Client: The target is an RNA-binding protein with this sequence: MRDVPIRDEVIRLGQLLKYSGLVDSGTEAKHVLTEGLVQVNGEPESRRGRQLRAGDVVALKGDDEPVRITPCPT

The starting binder is an antibody Fv: VH: QVQLVQSGAEVKKPGASVKVSCKASGYSDFGIKIHWVRQAPGQGLEWMGYINQLRGTAKYNEKFRGKATMTSDTSASTAYMELSSLRSDDTAVYYCAREYAKSAGFAYWGQGTTVTVSS VL: DIVMTQSPSTLSASVGDRVTITCKASQDLDDYTAWYQQKPGKAPKLLISDLTTLASGVPSRFSGSGSGTEFTLTISSLQPDDFATYFCQQELDVPYTFGQGTKLEIK

Where do they meet?

Consultant: The site runs from the target's strand residue R2, past R7 and D8, through the helical Q15, K18 and Y19, to the D24–S25 loop and the helix bearing G26, T27 and K30. It also includes R48 and D63. Binder residues are marked heavy or light, unmarked ones are the target's, and numbering is sequential along each chain. All structures and binding effects here come from computation, not experiment.

Client: The first step is heavy N52→H. What happens?

Consultant: It is a predicted loss. Heavy N52 only grazes S20 and G21. A ring may be too bulky there, but the variant has no reliable structure to confirm that.

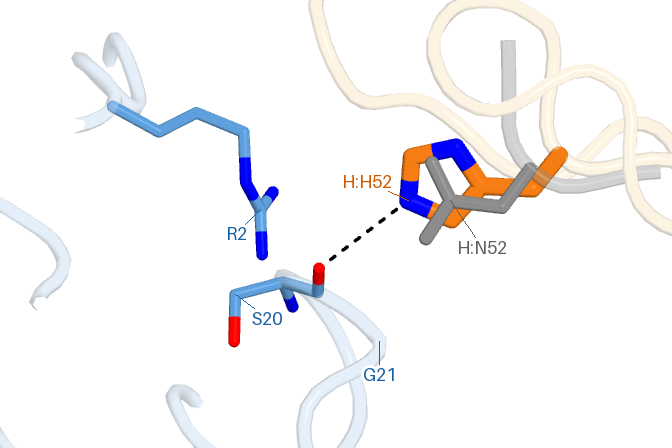
Heavy N52→H near target R2, S20 and G21, with the old side chain gray, the new one orange and the target's residues blue. Dashes in these pictures mark polar contacts in a single prediction; some don't hold up in repeat predictions, and the text doesn't count them.

Client: What about heavy R55→L?

Consultant: That swap is predicted to destabilize the complex. Heavy R55 lies against the like-charged R2 but forms a salt bridge with D63. Leucine's placement is uncertain, though it cannot supply that bridge.

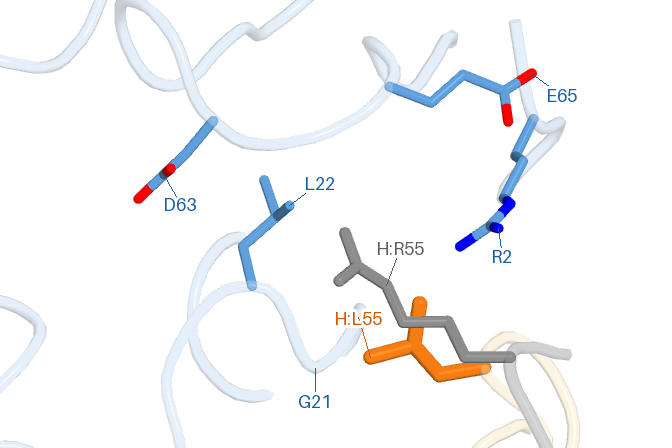
Heavy R55→L amid target R2, G21, L22, D63 and E65.

Client: And heavy R55→D?

Consultant: Another predicted loss, with no dependable structure. Aspartate might attract R2, but it could repel D63 and E65. Both swaps suggest that arginine's pairing with D63 outweighs its closeness to R2.

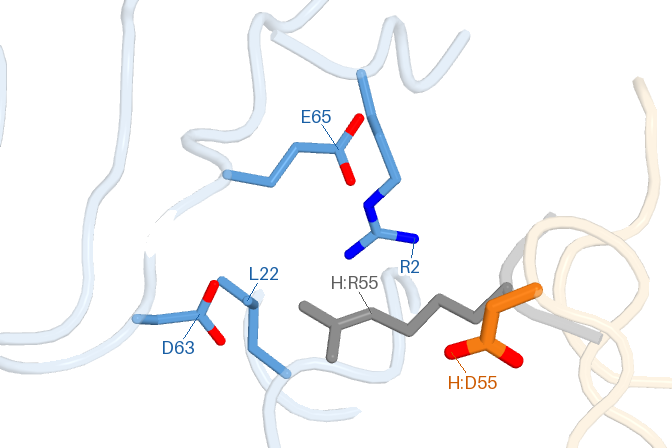
Heavy R55→D with target R2, L22, D63 and E65.

Client: How does light Y96→W fare?

Consultant: It is predicted to destabilize the complex. Light Y96 hydrogen-bonds to the backbone of D24. Tryptophan's contacts are unresolved, but its larger ring lacks the hydroxyl and probably cannot reproduce that bond.

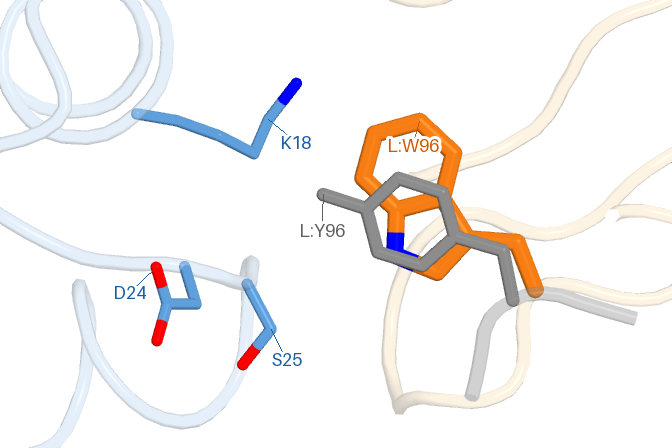
Light Y96→W beside target K18, D24 and S25.

Client: What does light Y32→H do?

Consultant: It brings a predicted loss. Light Y32 rests against G26 and R48 and hydrogen-bonds to R48. The smaller, more polar histidine may cover that surface poorly, although its position is unclear.

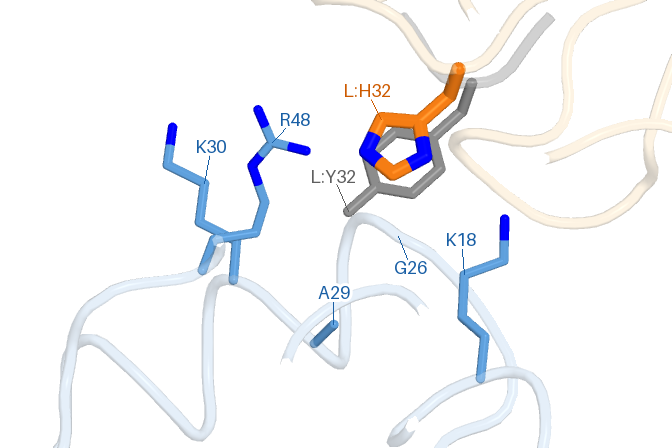
Light Y32→H near target K18, G26, K30 and R48.

Client: And light E91→D?

Consultant: Predicted binding is essentially unchanged, so the starting Fv remains the working design. Aspartate keeps the packing and salt bridge with K18. The backbone hydrogen bond with G26 goes, as do light D93's bond to T27 and heavy Y100's contact with R7. The contacts don't explain why this costs so little.

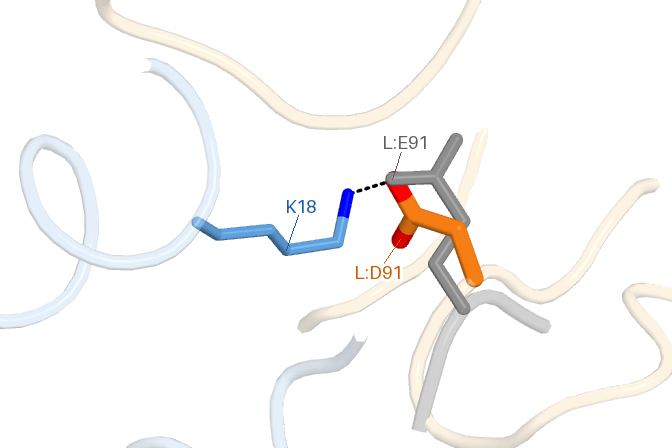
Light E91→D next to target K18.

Client: The next step combines heavy N52→F, heavy R55→K and light D93→S.

Consultant: Together they give a predicted loss. The original residues respectively skim S20 and G21, pair with D63, and hydrogen-bond to T27. The new contacts are unknown, and no single swap can take the blame.

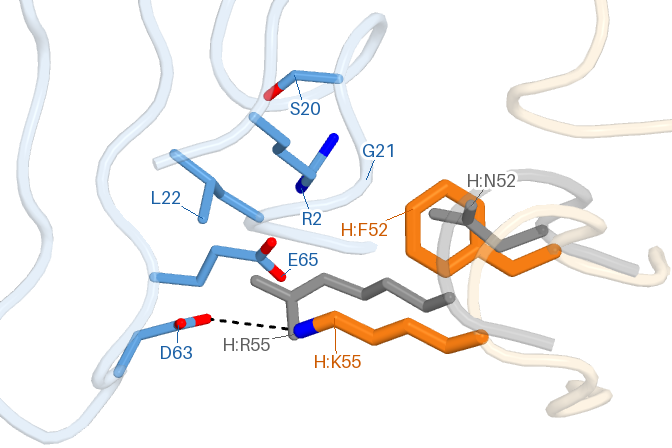
Heavy R55→K and N52→F among target R2, S20, G21 and D63.

Client: What comes of light D30→R?

Consultant: The swap is predicted to destabilize the complex. Light D30 forms salt bridges with K30 and R48. No trustworthy structure emerges, but arginine presumably turns that attraction into repulsion.

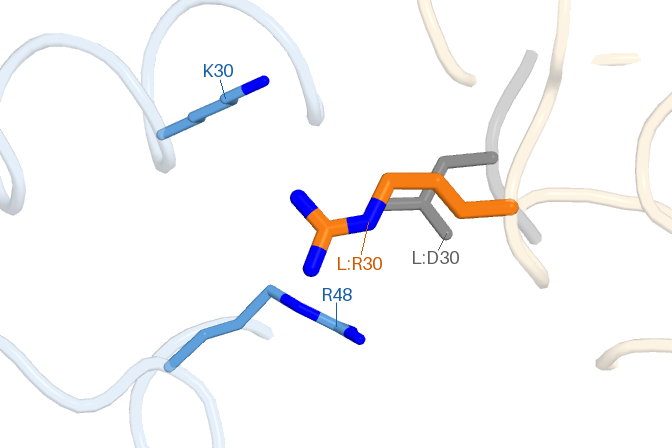
Light D30→R with target K30 and R48.

Client: How about heavy L54→Y, light Y32→F and light V94→L together?

Consultant: That is a predicted gain, and it becomes the working design. Heavy Y54 keeps leucine's contact with R2 and adds a hydrogen bond to E65. Light F32 gives up the hydrogen bond to R48 but lies against K18 and K30 as well as G26 and R48, so its ring may suit the hydrocarbon stems of those basic residues.

Light L94 only brushes D24 and S25, whereas valine sits against D24. Heavy I32 also loses its contact with Y19, and heavy E99 its salt bridge with K18. The credit belongs to the combination.

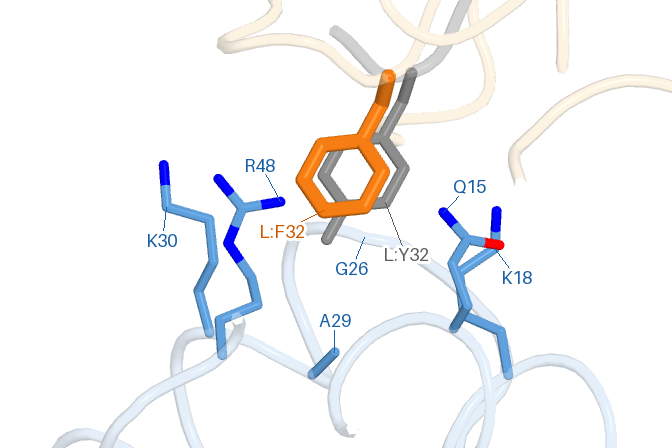
Light Y32→F among target K18, G26, K30 and R48.

Client: What does heavy S103→H do from there?

Consultant: It is predicted to stabilize the complex and is carried forward. Serine scarcely reaches Q15, whereas the backbones of heavy H103 and heavy A101 now hydrogen-bond to it. Heavy E99 regains its bridge with K18, and heavy Y54 settles against E65. Since the bonds to Q15 use the backbone, histidine may act by adjusting the loop.

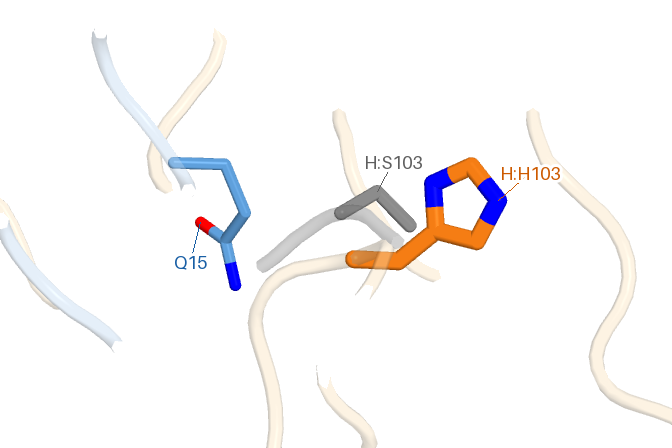
Heavy S103→H beside target Q15.

Client: Next come light F32→R, light D50→P and light Y96→W.

Consultant: The result is a large predicted loss, with no reliable structure. The step removes the ring lying against K18, G26, K30 and R48, light D50's salt bridge with R12, and the hydroxyl bonded to D24's backbone. Any of these could contribute.

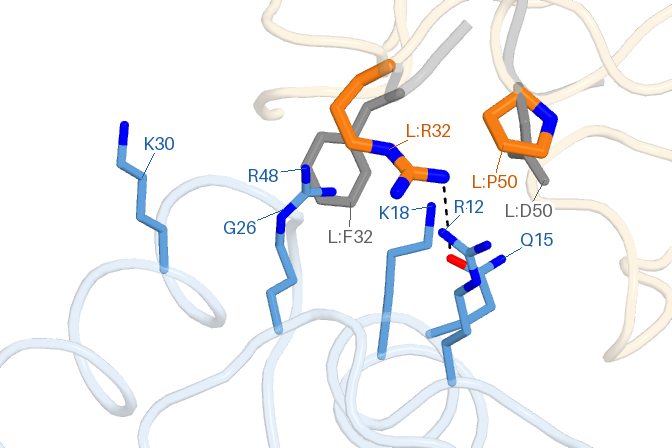
Light F32→R and D50→P near target R12, K18, G26, K30 and R48.

Client: And light F32→R alone?

Consultant: It is predicted to destabilize the complex greatly, even without the other two swaps. Arginine's placement is uncertain, but it probably trades aromatic packing for repulsion from K18, K30 and R48.

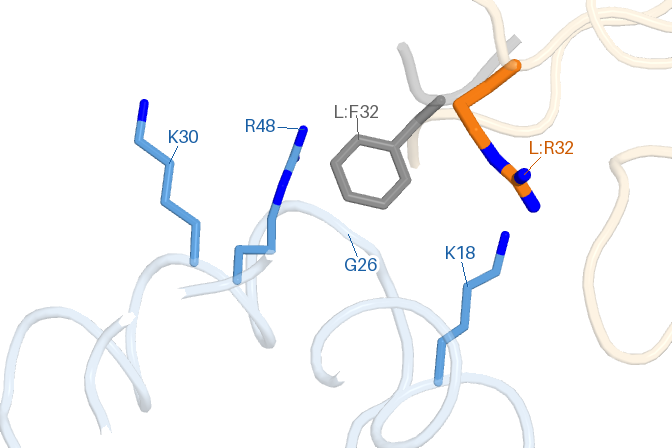
Light F32→R amid target K18, G26, K30 and R48.

Client: What about heavy I32→L, heavy A104→T and light L92→V?

Consultant: They produce a large predicted loss. Heavy L32 meets V4 and S20 in place of Y19. Heavy T104 hydrogen-bonds to Q15, which alanine hardly reaches. Light V92 keeps the backbone bonds and the packing against T27, but no longer covers G26.

Elsewhere, heavy A101 loses its bond to Q15, and heavy Y54 switches its hydrogen bond from E65 to D63. Heavy R55 bonds to the backbones of G21 and L22, its charge no longer close to R2. These mixed changes don't explain so large a loss or single out a swap.

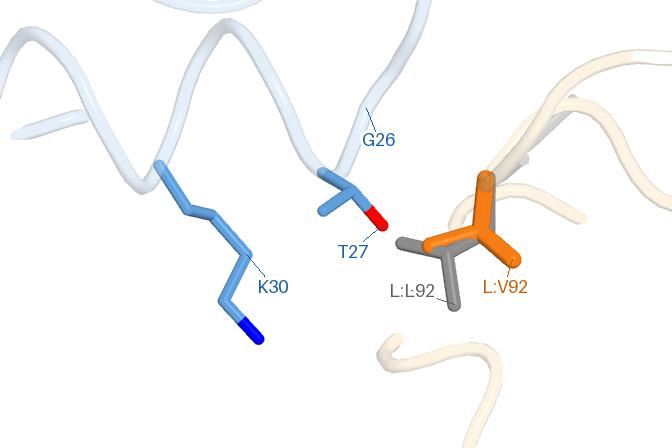
Light L92→V with target G26, T27 and K30.

Client: How does light L92→Y fare?

Consultant: It yields a predicted gain and joins the working design. Tyrosine keeps the packing and backbone-to-backbone bonds with G26 and T27, along with the bond to S25, though a further bond to T27 goes. Light D93 now leans on T27 instead of hydrogen-bonding to it, and heavy Y100 gains contact with R7. The ring may cover the start of the helix better, but the contacts don't establish that.

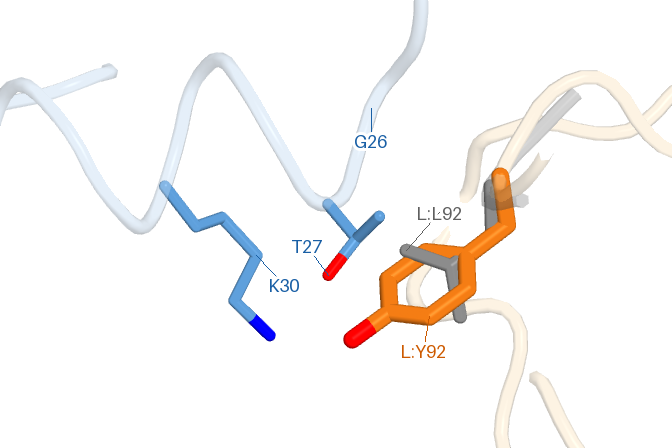
Light L92→Y beside target G26, T27 and K30.

Client: And heavy D29→I?

Consultant: A large predicted loss follows. Heavy D29 makes only glancing contact with P5 and Y19, and the variant cannot be placed reliably, so the contacts leave this unexplained.

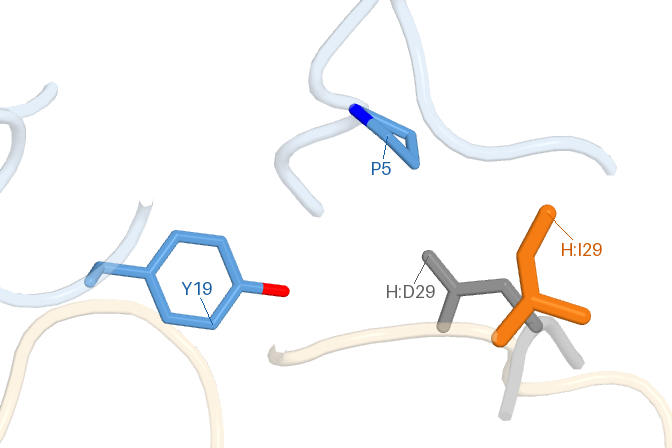
Heavy D29→I near target P5 and Y19.

Client: Which design comes out best overall?

Consultant: The one carrying heavy L54→Y and S103→H with light Y32→F, L92→Y and V94→L. It shows a large predicted gain over the start, and its interface is modelled with confidence.

Its sequence is: VH: QVQLVQSGAEVKKPGASVKVSCKASGYSDFGIKIHWVRQAPGQGLEWMGYINQYRGTAKYNEKFRGKATMTSDTSASTAYMELSSLRSDDTAVYYCAREYAKHAGFAYWGQGTTVTVSS VL: DIVMTQSPSTLSASVGDRVTITCKASQDLDDFTAWYQQKPGKAPKLLISDLTTLASGVPSRFSGSGSGTEFTLTISSLQPDDFATYFCQQEYDLPYTFGQGTKLEIK

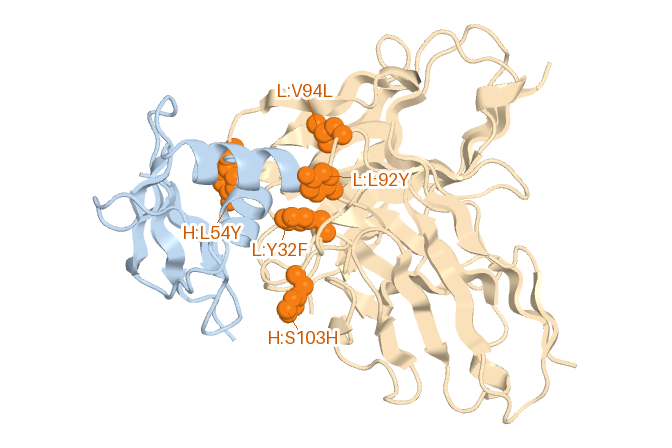
The whole final complex, with the target pale blue, the binder pale orange and the side chains that differ from the start as orange spheres.

Client: So what does this target want from a binder?

Consultant: The predictions favor acids facing its basic residues: light D30 at K30 and R48, light D31 at R48, light D50 at R12, and heavy E99 and light E91 at K18. Aspartate serves about equally at light 91. Conversely, heavy R55 and heavy K59 pair with the acidic D63 and D24. Several of these roles rest on modelled contacts alone.

They also favor aromatic rings around G26, with phenylalanine at light 32 and tyrosine at light 92, plus light Y96's hydroxyl at D24's backbone and histidine at heavy 103, where the loop's backbone meets Q15. Heavy Y54, light F32 and light L94 are supported as an improvement only as a group.

The predictions argue against arginine at light 30 or 32, histidine at light 32 or heavy 52, tryptophan at light 96, and leucine or aspartate at heavy 55. They also favor keeping the small polar heavy D29 and heavy N52, since sparse contact does not make a position free to change.